# Side-chain swaps in a minibinder against a flavodoxin-like domain

A loop tryptophan is the landmark of this site on the target, a flavodoxin-like domain-containing protein. The site also offers nonpolar helical residues, several arginines and a glutamate.

Target sequence: MEKSFNICIVYDTKRGSTTHLANWVKEGFKESKTDLFVDVKRVHEVKKFDYDLFIVGSPIYWEKPLKTVVEFLLNNQDKLREKKVALFIVCMAQLFGKHTQKYIQRRYLKPLEEKTSGYIVKTGVFKGWLKKPDYNEKERVINWVKEIIFSLETN

Starting 65-residue minibinder: DPNSPDARERRGFQQLVYRLAREMLDRAGAPESAKRRLTREQEQYQRTLGSHPFLEVLMEILAAQ

All structures and binding effects here are computed, not measured. Each mutant makes one swap in the incumbent, the best binder so far, and is compared with it.

## L49F

Binder loop residue L49 has no steady target contact. With L49F, the binder is predicted to bind about as well as before. Phenylalanine finds no partner either, and leucine stays.

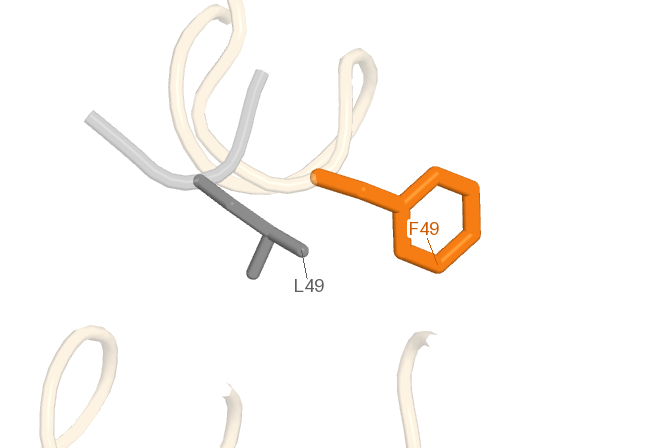
L49F, with the old side chain (gray) overlaid on the new (orange) and no target residue (blue in other close-ups) near enough to draw. Each close-up shows one of several predicted models, with close polar atoms joined by dashes; the description keeps to bonds found in a majority of the models.

## F13Y

F13, in binder helix 1, rests against target T100 and Y103. The computed call on F13Y is weakened binding. No reliable pose emerges, but the added hydroxyl may suit this patch poorly.

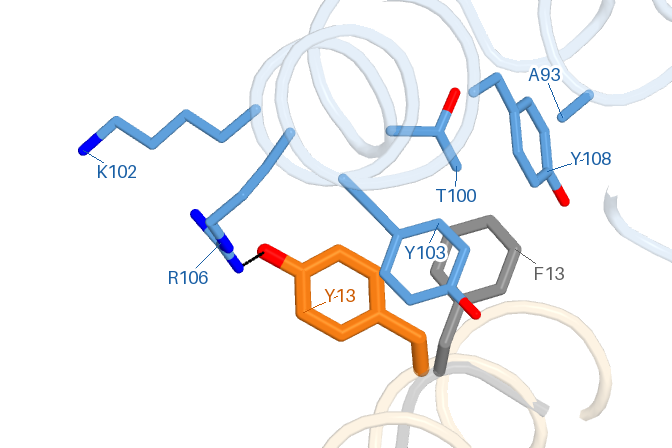
F13Y, with target T100, Y103 and Y108.

## F13H

Histidine replaces the same phenyl ring on target T100 and Y103. For binding, F13H is predicted to be very harmful. Its pose is uncertain; a smaller, more polar ring plausibly packs less well.

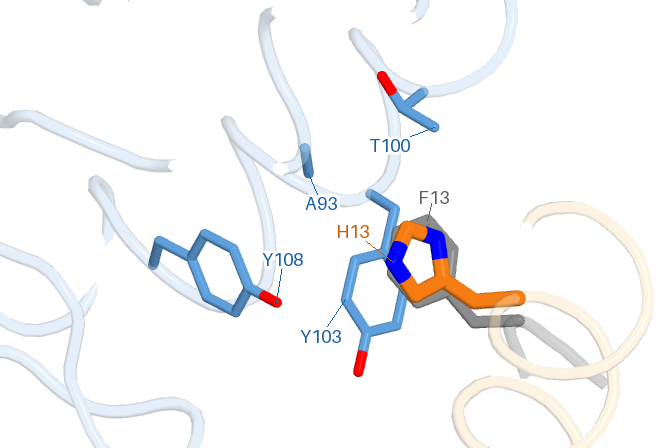
F13H, with target A93, T100, Y103 and Y108.

## F13M

Methionine takes binder F13's place against target T100 and Y103. As for F13M, modelled binding ends up worse. Both contacts survive, suggesting that a flexible chain fills this space less well than a flat ring.

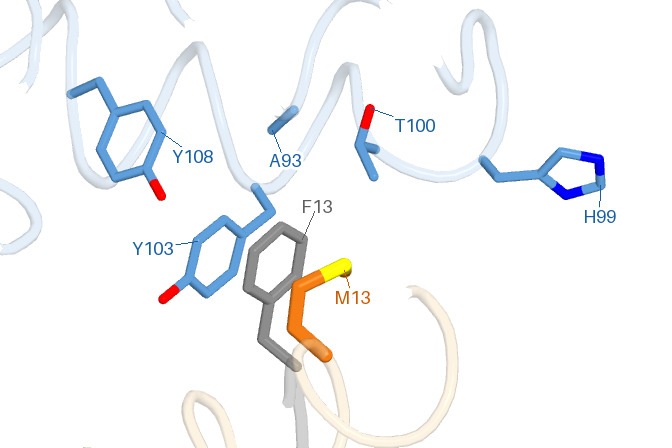
F13M, with target H99, T100 and Y103.

## L20F

L20, in binder helix 1, touches target F96 and H99. The prediction for L20F is weaker binding than the incumbent's. The ring keeps both partners, but its bulk may shift the binder: L16 gains target H99, Y45 hydrogen-bonds to target E63, and E60 leaves target L130.

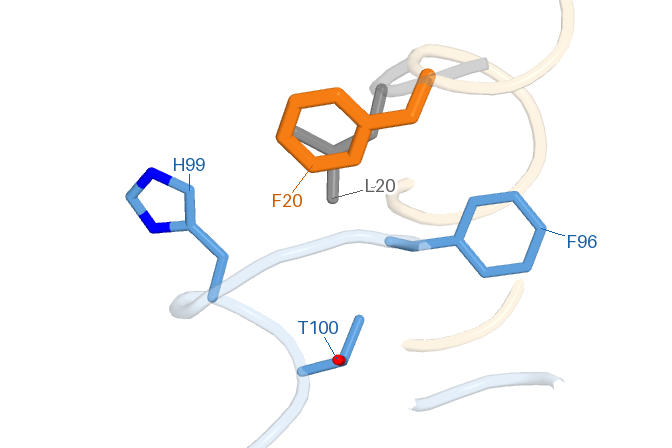
L20F, with target F96, H99 and T100.

## E9Y

E9, in binder helix 1, lies against target Y103 and R107 and forms salt bridges with R106 and R107. E9Y is computed to harm binding. Tyrosine preserves the packing but loses the salt bridges, the likely cost. Binder E60 also leaves target L130.

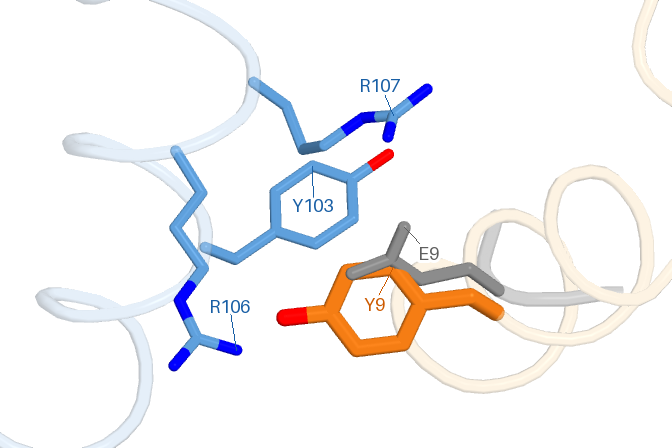
E9Y, with target Y103, R106 and R107.

## A63E

A63, in binder helix 3, makes no lasting target contact. With A63E, the binder is expected to bind better, and this mutant becomes the incumbent.

The glutamate hydrogen-bonds to the backbone of target L130 and K131 and lies against L130 and K132, while its own backbone bonds to K132. These links probably outweigh binder E60's lost contact with target L130. Both chains now have an E63.

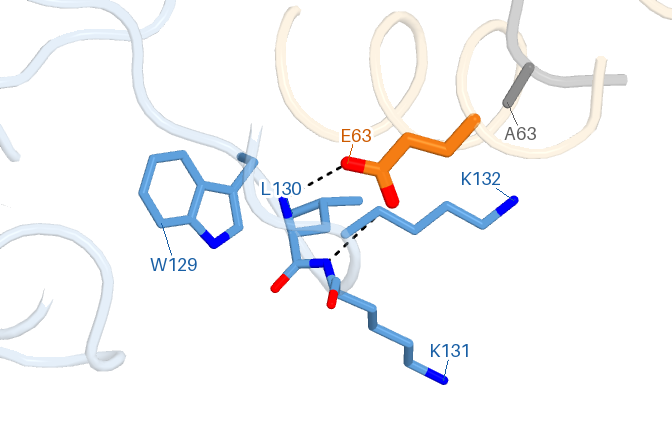
A63E, with target W129, L130, K131 and K132.

## L20Y

Tyrosine replaces binder L20 against target F96 and H99. The computed call is greatly weakened binding. The ring keeps both partners and hydrogen-bonds to H99, but binder M24 loses target L95 and binder E63 loses its bond to target K131. A new hydrogen bond apparently cannot pay for a disturbed fit.

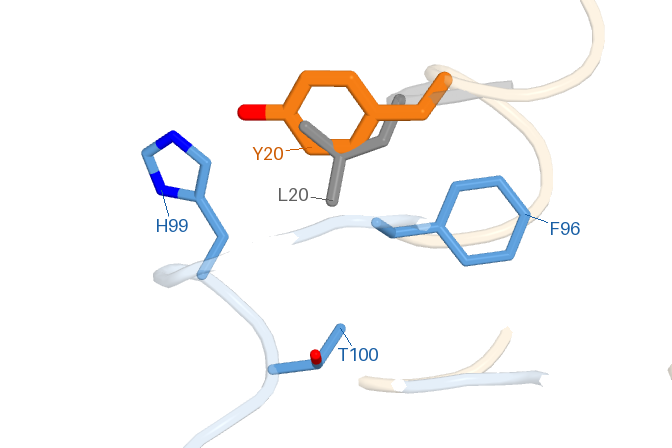
L20Y, with target F96, H99 and T100.

## L55Y

L55, in binder helix 3, nestles against target M92, A93 and F96. L55Y is predicted to be inconsequential for binding and is not kept. Tyrosine only grazes target E63, M92 and Y108. Its neighbours may compensate, as binder L58 moves from target F96 to M92 and binder M59 gains target W129.

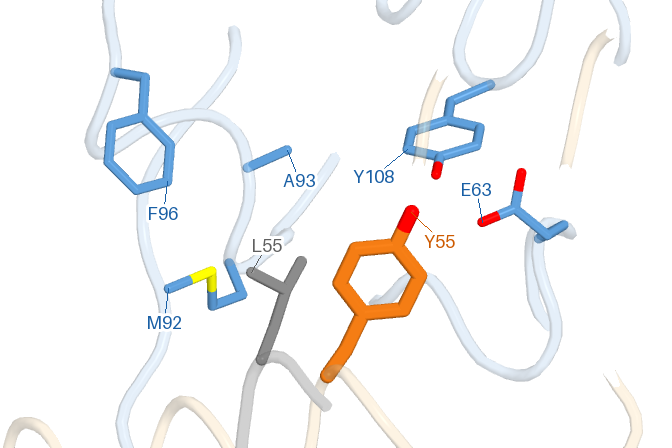
L55Y, with target E63, M92, F96 and Y108.

## G50D

Binder loop residue G50 just brushes target E63. With G50D, modelled binding ends up better, and the swap joins A63E in the incumbent.

Aspartate settles against target W62, despite the like charge of target E63 nearby. Binder S51 gains hydrogen bonds to that glutamate, and binder H52 meets target Y61, so the benefit may come from a better-seated loop.

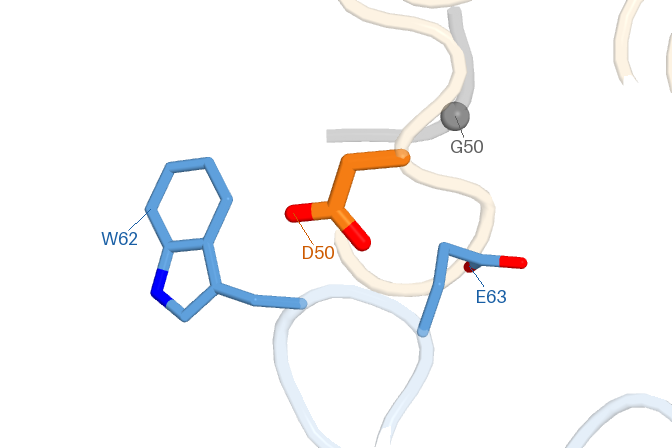
G50D, with target W62 and E63.

## E63M

Binder E63 touches target L130 and hydrogen-bonds to the backbone of L130 and K131. E63M is predicted to harm binding severely. Methionine keeps only the packing, which points to the hydrogen bonds as glutamate's main contribution. Binder L55 and L58 also lose target F96 and L95, respectively.

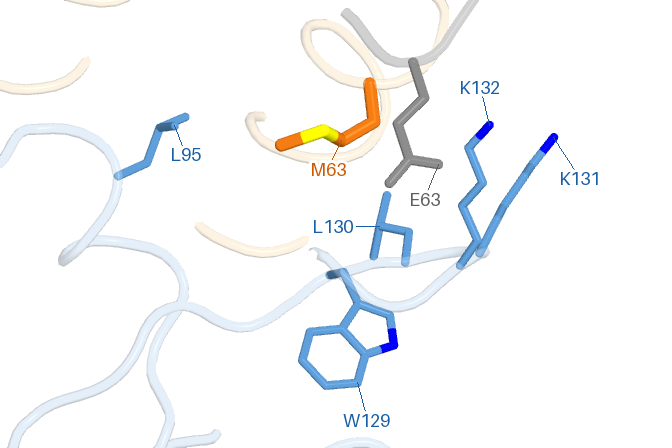
Binder E63M, with target L130, K131 and K132.

## L20I

Binder L20, against target F96 and H99, becomes its isomer isoleucine. The computed verdict is far weaker binding. Isoleucine touches only F96, leaving H99 to binder L16, and binder S51 and H52 lose contacts. Since aromatic rings also fare worse, leucine's particular shape seems to matter.

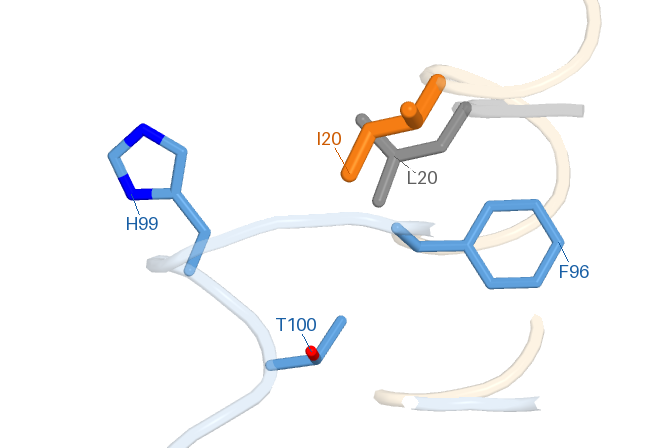
L20I, with target F96, H99 and T100.

## L49E

In the incumbent, loop residue L49 only skims target E63. For binding, L49E is expected to make little difference, and leucine stays. Glutamate remains equally peripheral, probably explaining the tolerance, although binder E9 and D50 add contacts with target R107 and W62, respectively.

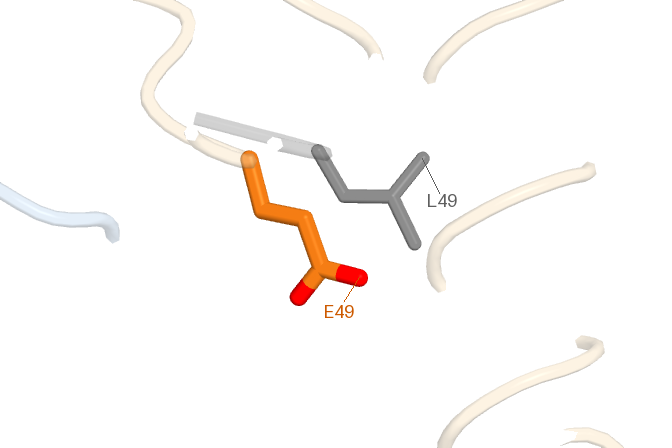
L49E, with no target residue near enough to draw.

## V17A

V17, in binder helix 1, leans on target F96. As for V17A, the binder is predicted to bind worse. Alanine still touches F96, now joined by binder A21, but presumably covers the ring less fully than valine.

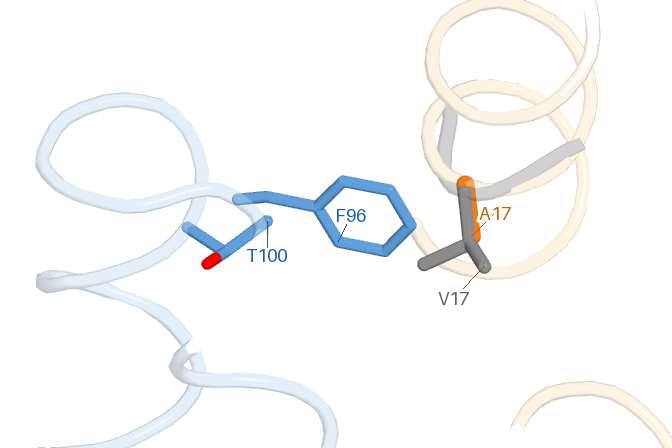
V17A, with target F96 and T100.

## L16P

L16, in binder helix 1, makes glancing contact with target H99 and T100. The computed call on L16P is sharply weakened binding. No dependable pose is found. Proline lacks a backbone amide hydrogen and probably disrupts the helix.

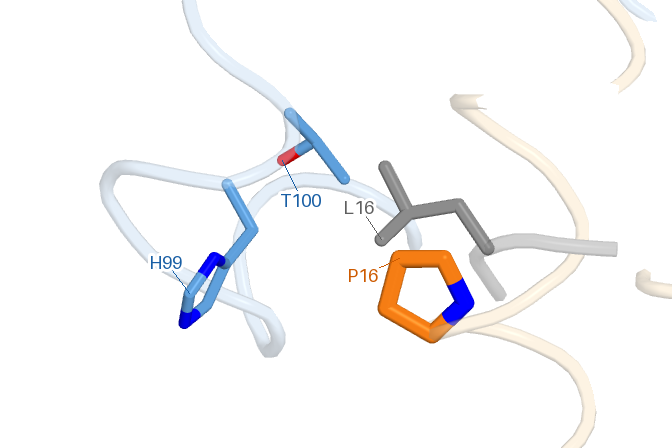
L16P, with target H99 and T100.

## F13N

Asparagine replaces binder F13 against target T100 and Y103. The swap is very harmful to predicted binding. Asparagine retains Y103 but loses T100. Together, the swaps here suggest a need for a large, flat, nonpolar side chain.

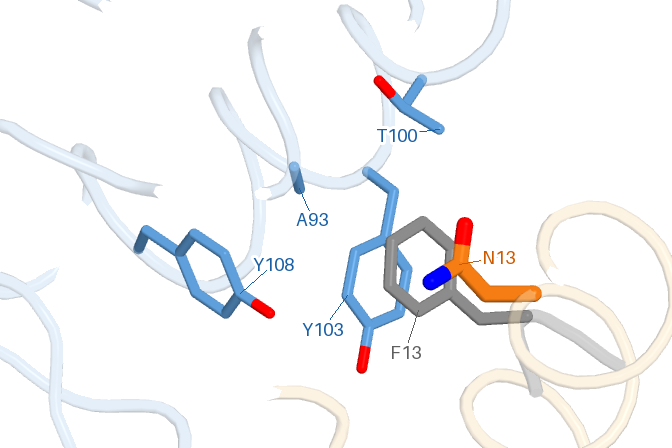
F13N, with target A93, T100, Y103 and Y108.

## L55Y with D50 in place

Binder L55 still contacts target M92, A93 and F96. With L55Y, modelled binding ends up better this time, and the mutant becomes the incumbent.

Tyrosine now sits against target M92 and F96. Binder A21 gains target F96, and binder Y45 hydrogen-bonds to target E63. Binder S51 loses a backbone hydrogen bond, but two like-charge pairings disappear: binder R10 with target R107, and binder D50 with target E63. Only G50D distinguishes this mutant from the earlier L55Y, so the altered loop may let the ring fit.

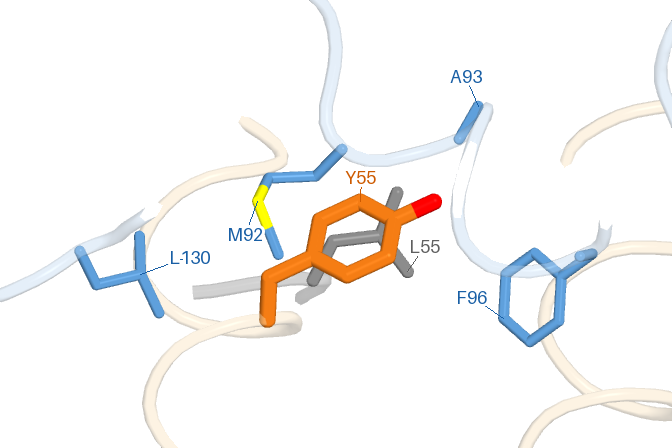
L55Y, with target M92, A93, F96 and L130.

## M24F

M24, in binder helix 1, lies across target L95 and F96. The prediction for M24F is much weaker binding. The ring holds no steady contact, binder A21 loses target F96, and binder Y45 loses target E63, though helix 3 gains some contacts. A rigid ring probably cannot fit where methionine bends.

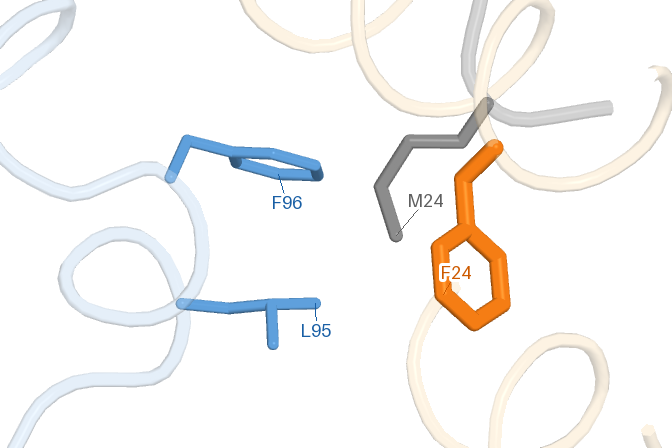
M24F, with target L95 and F96.

## H52F

H52, in binder helix 3, touches target R15 and L130 and hydrogen-bonds to R15. H52F is computed to be of little consequence for binding, and histidine stays. Phenylalanine keeps both packing partners, suggesting that the hydrogen bond adds little.

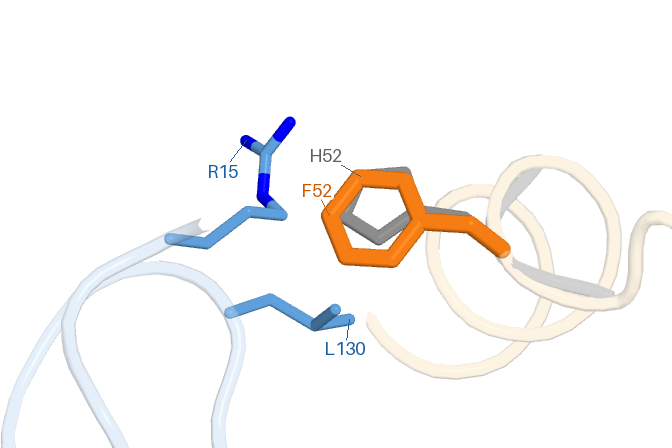
H52F, with target R15 and L130.

## A63E + G50D + L55Y: what this target wants

The best design carries A63E + G50D + L55Y and is predicted to bind far better than the start, with a confidently modelled interface.

Final sequence: DPNSPDARERRGFQQLVYRLAREMLDRAGAPESAKRRLTREQEQYQRTLDSHPFYEVLMEILEAQ

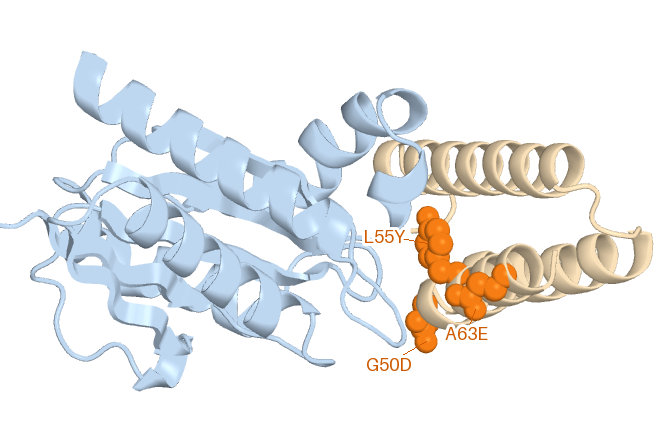
The final complex, with the target pale blue, the binder pale orange and the changed side chains as orange spheres.

On binder helix 1, the predictions favor an acidic E9 facing target R106 and R107, phenylalanine at 13 against target T100 and Y103, and closely fitted nonpolar V17, L20 and M24 around target F96.

Farther along the binder, they favor aspartate at 50 beside target W62 and, with it present, tyrosine at 55 against target M92 and F96. Glutamate is preferred at binder position 63, probably for hydrogen bonds to the target backbone at L130 and K131, although these are not steady contacts in the final model. Binder positions 49 and 52 tolerate the swaps tried.

The predictions argue against removing the binder's charge at 9 or 63, putting polar or flexible side chains at 13, placing proline at 16, shrinking 17, changing the branching at 20, or forcing aromatic rings into 20 or 24.